User: What surface of Enterococcus dihydrofolate reductase does this minibinder cover?

Target: MLIALWAQDQNGVIGKDGKLPWSLPNDMKFFKEQTTGNAIIMGRKTFESMGEKALPNRVNIVLTSDKDYKADQVLIFHTVEEILHYIEQHEGKYYLIGGTGIFRSMLAYCTDLYRTTIESEFEGDVYFPEELIDRNEWTLTKTIPGIMDERNHYPHIFELFTKK

Starting binder: MKKSKRKLNRAQYIYMIEFRTVDIEETIKEIKKEGKITPKTKKQLLGDMEALLDTIEGFIEYIEEQ

In silico complex, binder last:
């Protein structure tokens, strides 16, 4: 089961200067709830932004064309086909977590999309590639309103889509 | 290119500390709900705590260099 998992603002912003433009603990909680005990798939730049350390309690998969790249406690693959073969041999949930290159390479193989929409506008230099989503192929199956409190300052909603 | 031991900037360290803290809080909620530490929550909590300690050590080094 392959799932795209990301957060964006109203305009599709997913990053600025190599990080998220917001702090939203409720979205971090959602990420942990989805990915713990499962697998995450990311590009090398995303892995580097987290300190080049595997996130604990989940399988970490890094896609990179650099055949000399090495890192502890992660699975390194060099092609999408290698990852797809691994998924066929290892039953479970796999989450595409970014960046843009991972979504461009692998979104077509997803059966589910888990999008957090933050109902604000942020300055950004990286956008989710919306052209990859054909609205006729996806059904919105669940929405979960985001929690607003002293730590969660932005209105947000979790949107779960399943491929038709 | 020099191989940096801590490739994170201030904002990235703060984000990772927040992220690790949320992970621990959610595991603690599960422990409280169950009334005990189970083999599952033990593994999760140790992994989360070890990751937080590593991030804190990196951030201390970063702060000392400022």

Model: It covers a hydrophobic patch formed by the target's Leu20, Met28, Phe31, Met50 and Leu55, bordered by charged residues such as Lys32, Glu52 and Lys53. The binder's first helix lies across the patch, its second runs past target residues 53 to 57, and its N-terminal loop meets residues 49 to 52. All structures here are computed, and each effect on binding is a model's judgment of the interface rather than a measurement.

User: What does L8V do?

Model: Predicted affinity is far lower. Leu8, in the binder's loop, rests against the target's Ser49 and Gly51, and with valine the model cannot place the binder reliably. A shorter side chain that branches near the backbone may fill this spot poorly. The starting design stays.

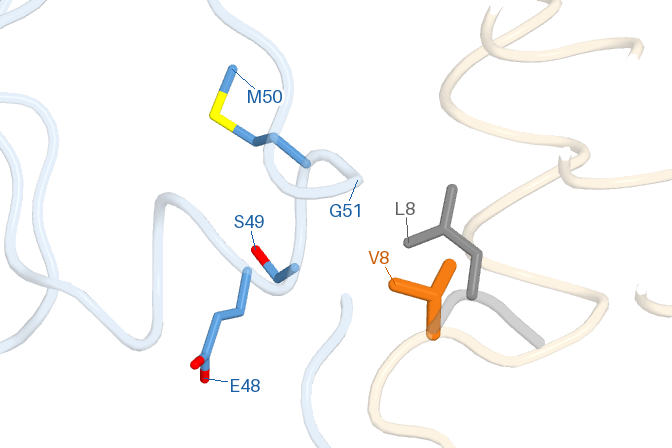
L8V near the target's Glu48, Ser49, Met50 and Gly51, with the old side chain gray, the new one orange and target residues blue. Only one of the repeated predictions is pictured each time, with dashes for its possible hydrogen bonds; the description keeps to bonds found in a majority of the models.

User: And D54W?

Model: This mutant is more likely to bind, by the model, and becomes the running best. On the second helix, tryptophan gives up aspartate's salt bridge to the target's Lys53 but still lies against it, plausibly covering the lysine's hydrocarbon stem. The binder's Glu50 takes over the bridge, and its Gln12 gains a hydrogen bond to the backbone of target Gly18.

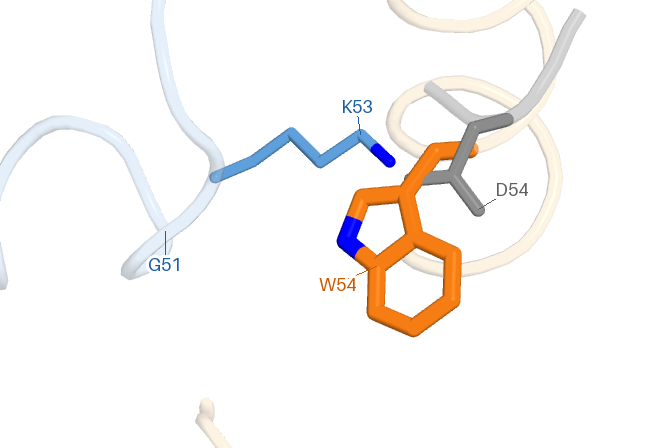
D54W with the target's Gly51 and Lys53.

User: What about Q44L?

Model: Predicted affinity is lower, so Gln44 stays. Both residues touch the target's Asn57 from the second helix and make a backbone hydrogen bond with it. The contacts leave the drop unexplained, though a polar side chain may suit this edge better.

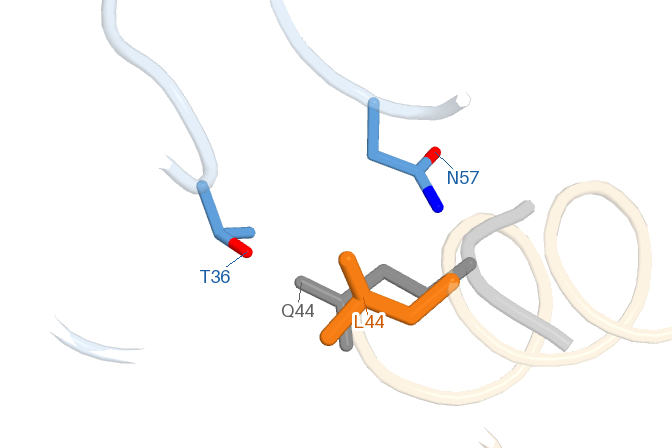
Q44L beside the target's Thr36 and Asn57.

User: How does A11I fare?

Model: By the model it is much less likely to bind, and it is dropped. Ala11, on the first helix, sits against the target's Lys19. Isoleucine yields no dependable complex, which suggests too little room for a bulky, branched side chain.

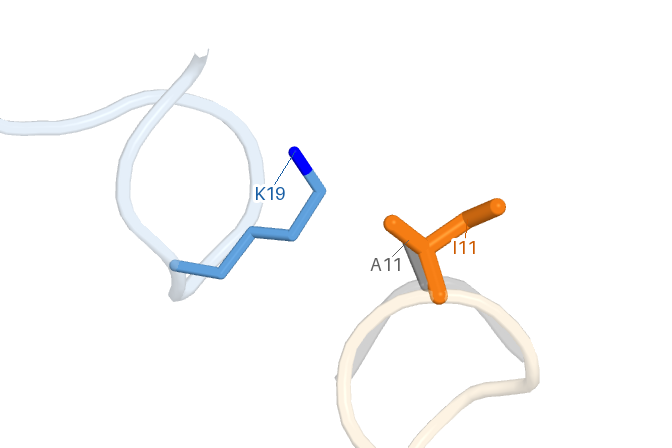
A11I, laid onto the earlier design's pose, by the target's Lys19.

User: What happens with R6A?

Model: Predicted affinity is about the same, and Arg6 stays. This loop residue forms a salt bridge with the target's Glu52, whereas alanine touches Glu52 and makes a backbone hydrogen bond with it. The charge pair appears dispensable.

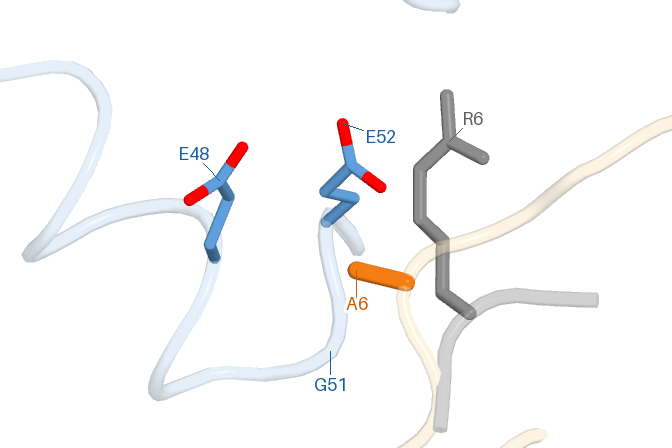
R6A with the target's Glu48, Gly51 and Glu52.

User: And T55Y?

Model: Predicted affinity is higher, making this the running best. Thr55, on the second helix, has no consistent contact with the target. Tyrosine reaches the target's Met50 and Lys53 and hydrogen-bonds to the Met50 backbone, while the binder's Leu8 also meets Met50. That added reach apparently outweighs the binder's Asp23 losing its salt bridge and backbone hydrogen bond with target Lys32.

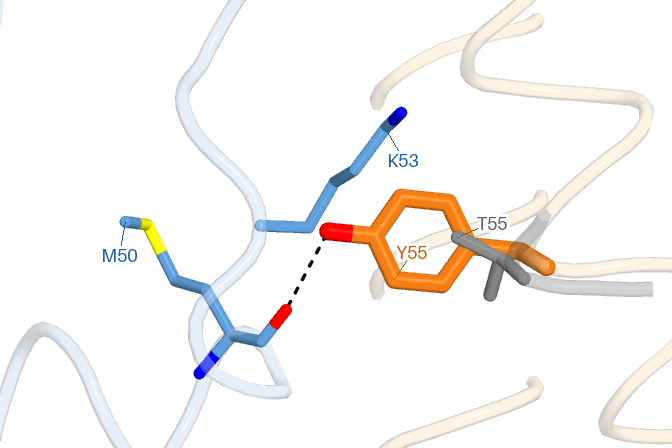
T55Y with the target's Met50 and Lys53.

User: What comes of R6Y+G47Y+Y55M?

Model: The mutant is far less likely to bind, by the model, and is discarded. No trustworthy placement emerges. The binder's Arg6 has no stable contact in the running best, and its Gly47 only grazes the target's Pro56 and Asn57. Tyrosine at 47 could crowd that loop, and methionine at 55 lacks the hydroxyl to bond with target Met50, but these effects cannot be separated.

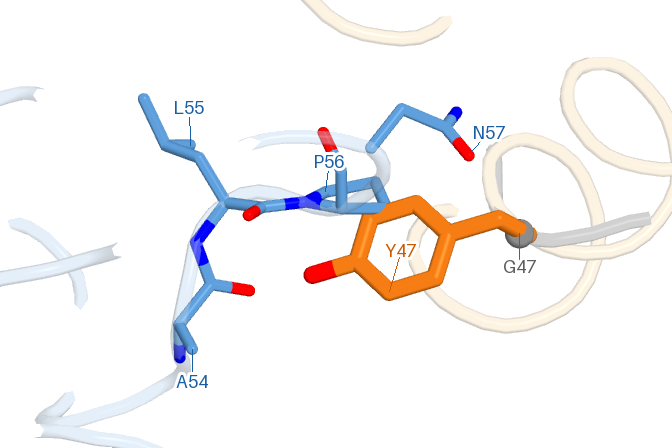
G47Y, laid onto the earlier design's pose, near the target's Ala54, Leu55, Pro56 and Asn57.

User: What does Q12M do?

Model: Predicted affinity is much lower, so Gln12 is kept. From the first helix, it hydrogen-bonds to the backbone of the target's Gly18. Methionine is similar in size but has no amide, and the binder's position becomes uncertain, suggesting that this polar contact helps anchor it.

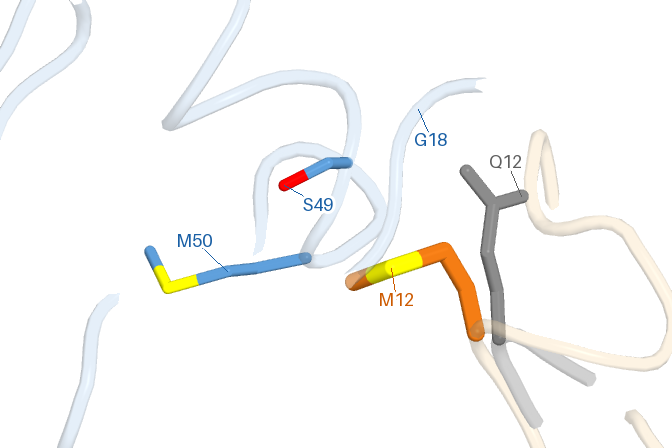
Q12M, laid onto the earlier design's pose, with the target's Gly18, Ser49 and Met50.

User: How about L8M?

Model: The model finds it about as likely to bind, and Leu8 remains. Methionine keeps leucine's contacts with the target's Met50 and Gly51 but loses Ser49, while the binder's Gln44 gains a hydrogen bond to target Lys32. Unlike valine, methionine seems to have the reach and shape to stand in.

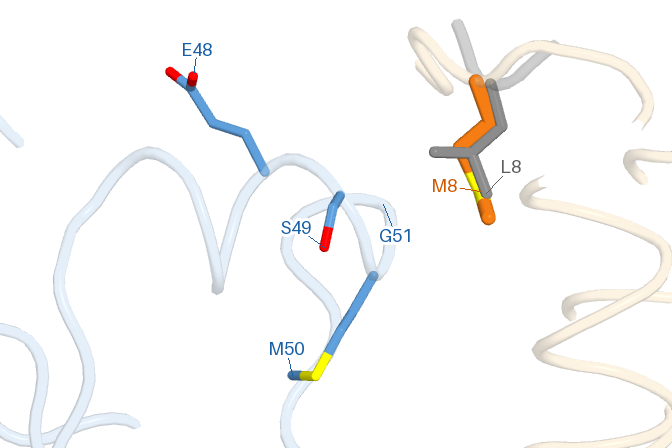
L8M with the target's Glu48, Ser49, Met50 and Gly51.

User: And E18D+F19W+D48E?

Model: Predicted affinity is higher, and all three mutations enter the running best. On the first helix, Asp18 keeps the hydrogen bond to the target's Ser23 but no longer touches Met28, and Trp19 meets the target's Met28, Phe31 and Leu55, as phenylalanine does. On the second, Glu48 preserves the salt bridge to target Lys32.

The binder's Asp23 regains its backbone hydrogen bond with Lys32 and loses its bridge to target Arg58, while the binder's Arg20 no longer sits near that like charge. The larger ring may fill the hydrophobic patch better, but no mutation can be credited alone.

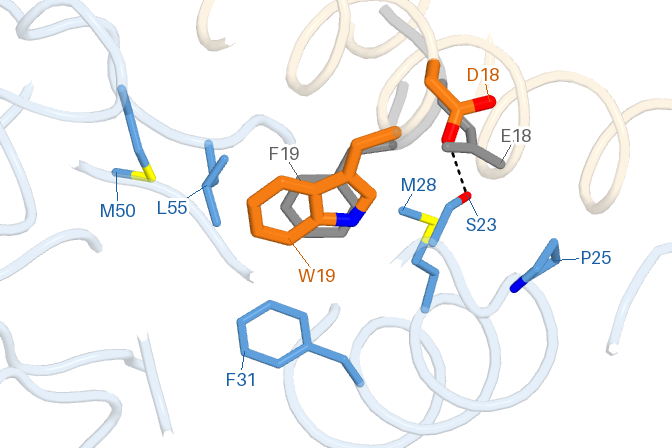
F19W and E18D with the target's Ser23, Pro25, Met28, Phe31, Met50 and Leu55.

User: What about L8F+R20K+T27E?

Model: This one is less likely to bind, by the model, and is set aside. The binder's Phe8 adds target Ser49 to leucine's contacts, and its Lys20, like arginine, only brushes target Leu55. Glu27 replaces threonine's hydrogen bond to target Lys32 with a salt bridge, and the binder's Glu26 pairs with target Lys29. These look like gains, so the contacts do not account for the result.

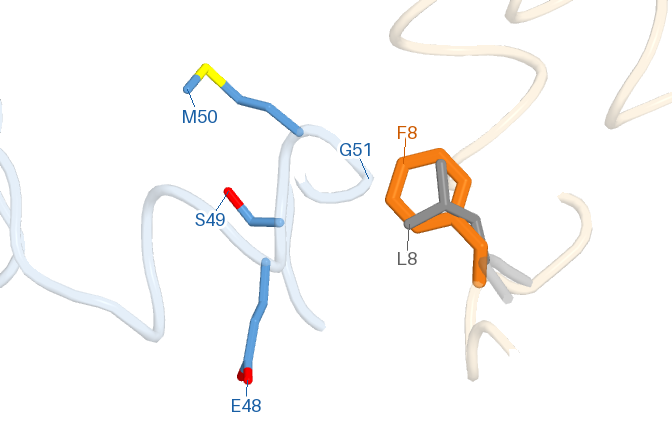
L8F with the target's Glu48, Ser49, Met50 and Gly51.

User: How does L8R+D23E+T27Q fare?

Model: Predicted affinity is far lower, and the running best stands. The model settles on no reliable arrangement. Arginine puts a charge where the binder's Leu8 meets the target's Met50 and Gly51, and the other mutations lengthen first-helix residues that hydrogen-bond with target Lys32. Any of them could be responsible.

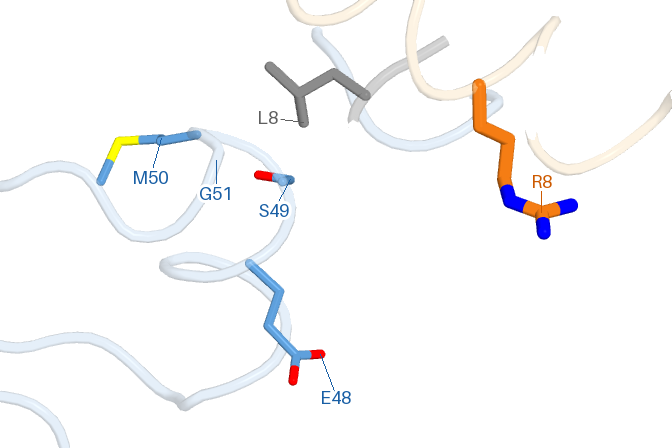
L8R, laid onto the earlier design's pose, with the target's Glu48, Ser49, Met50 and Gly51.

User: And Y15H?

Model: Predicted affinity hardly changes, so Tyr15 stays. From the first helix, tyrosine touches the target's Lys19, Leu20 and Met28. Histidine's smaller ring loses Met28 but keeps the others, which appears to be enough.

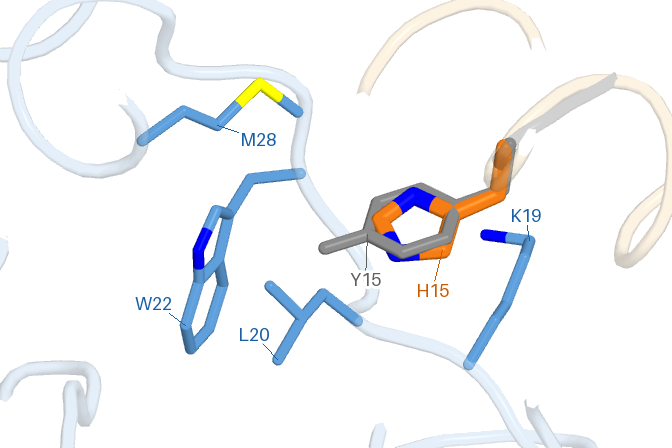
Y15H with the target's Lys19, Leu20, Trp22 and Met28.

User: What does R6P do?

Model: It is neither more nor less likely to bind, by the model, and is not adopted. The binder's Arg6 now touches the target's Gly51 and again forms a salt bridge with Glu52. Proline merely touches Glu52, another sign that the bridge adds little.

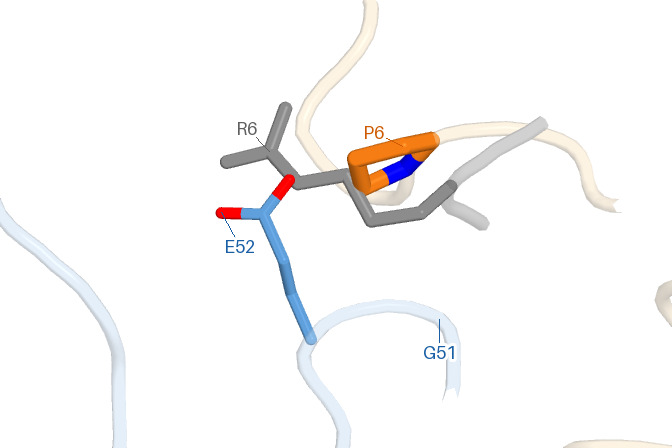
R6P beside the target's Gly51 and Glu52.

User: What happens with R6K+R20Q+A51M?

Model: Predicted affinity is much lower, and none is kept. The binder's Lys6 loses target Glu52, and Gln20 still just skims target Leu55. On the second helix, Ala51 touches only target Pro56, while methionine also meets Lys53 and Leu55.

Elsewhere, the binder's Gln12, Tyr15 and Trp19 lose their contacts with the target's Gly18, Met28 and Leu55, respectively. Methionine's bulk may push the first helix out of place, though it is not tested alone.

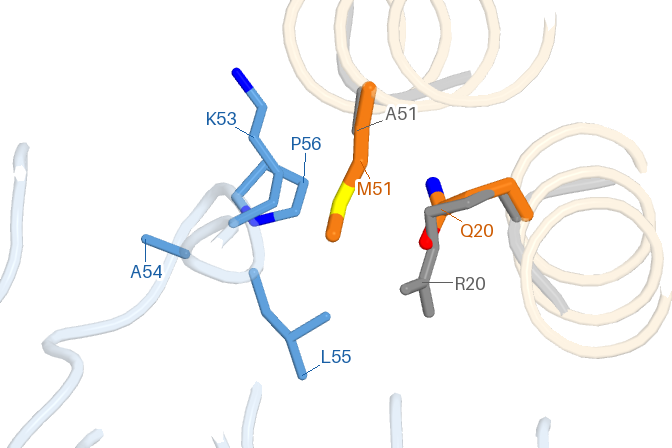
A51M and R20Q with the target's Lys53, Ala54, Leu55 and Pro56.

User: And R6Y by itself?

Model: Predicted affinity is essentially unchanged, and Arg6 remains. Tyrosine lies against the target's Glu48 and Glu52, giving up Gly51 and the salt bridge. This tolerance points to G47Y or Y55M in the earlier R6Y+G47Y+Y55M mutant, although the rest of the binder has since changed.

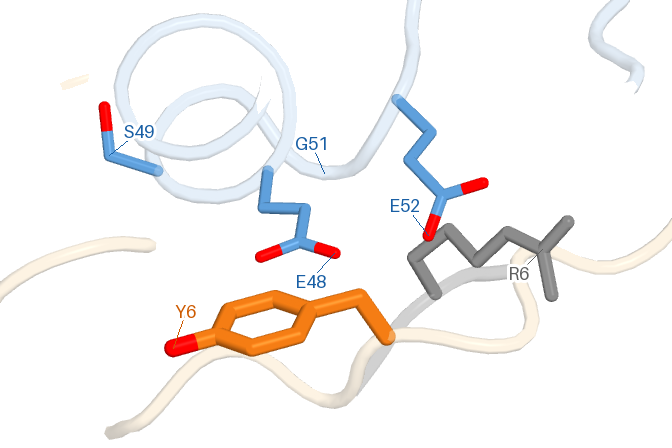
R6Y with the target's Glu48, Ser49, Gly51 and Glu52.

User: What about E26I?

Model: By the model, binding is about equally likely, so Glu26 stays. On the first helix, glutamate touches the target's Lys29, and isoleucine touches both Lys29 and Lys32. Contact with the lysine stems seems to serve without a negative charge.

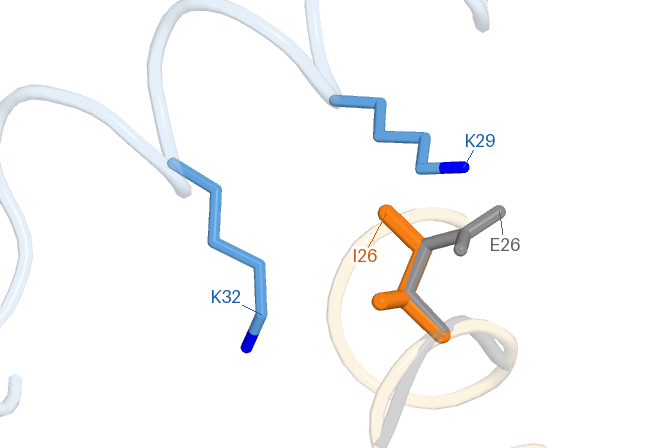
E26I beside the target's Lys29 and Lys32.

User: How does D23N+K43L+E50D fare?

Model: Predicted affinity is lower, and the running best is unchanged. The binder's Asn23 still touches target Lys32 but loses the backbone hydrogen bond, and its Thr27 also lets go of that lysine. On the second helix, Leu43 gains a backbone hydrogen bond with target Asn57, Asp50 keeps the bridge to target Lys53, and Glu48 gains one to target Arg58. A looser hold on Lys32 may outweigh those gains, but the cause is not isolated.

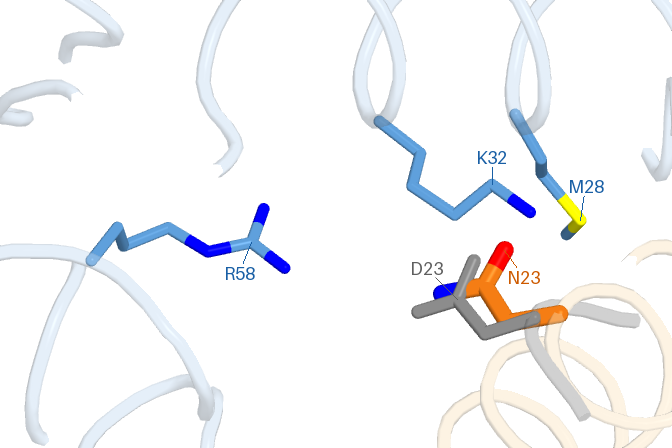
D23N with the target's Met28, Lys32 and Arg58.

User: And D18L?

Model: Predicted affinity stays about level, and Asp18 is retained. Leucine loses the hydrogen bond to the target's Ser23 and finds no lasting contact in its place, so that bond seems to contribute little.

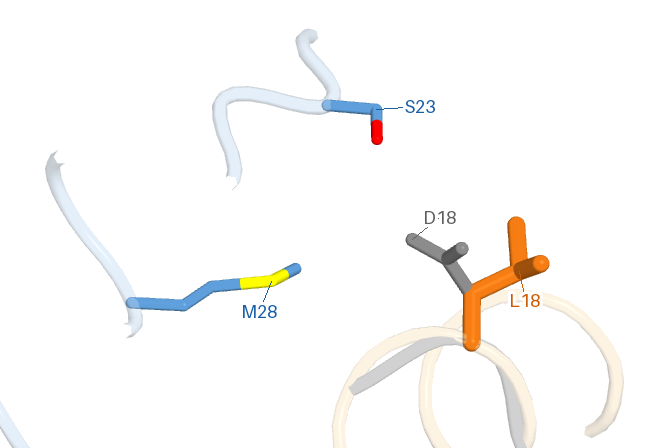
D18L near the target's Ser23 and Met28.

User: Which design comes out best?

Model: The one carrying E18D+F19W+D48E+D54W+T55Y. Its predicted affinity is far higher than the starting design's, and its interface is modelled with confidence.

Final binder: MKKSKRKLNRAQYIYMIDWRTVDIEETIKEIKKEGKITPKTKKQLLGEMEALLWYIEGFIEYIEEQ

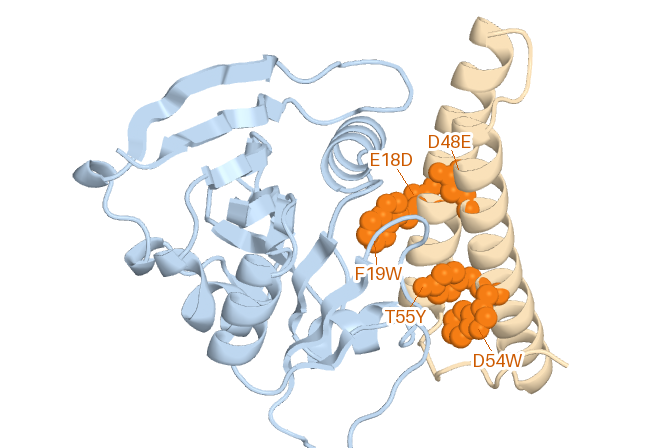
The whole final complex, with the target pale blue, the binder pale orange and side chains that differ from the start as orange spheres.

User: What does this target want from a binder?

Model: The predictions favor aromatic side chains at binder positions 54 and 55: tryptophan against the target's Gly51 and Lys53, and tyrosine reaching Met50 and its backbone. A large ring at 19 covers the target's Met28, Phe31 and Leu55, though tryptophan's advantage is seen only alongside other mutations.

Around these, they favor leucine or methionine at binder position 8, a small residue at 11, and glutamine at 12 and 44, facing the target's Gly18 and Asn57. The binder's Asp23, Thr27 and Glu48 hold target Lys32 and look worth keeping, on evidence from combined mutants. Positions 6, 15, 18 and 26 tolerate the replacements tried singly.

The changes to avoid are valine at 8, isoleucine at 11, methionine at 12, leucine at 44 and, less certainly, bulk at 47 or 51. Extra salt bridges are no guarantee of higher predicted affinity here, where close shape fit and hydrogen bonds to the target's backbone appear to matter more.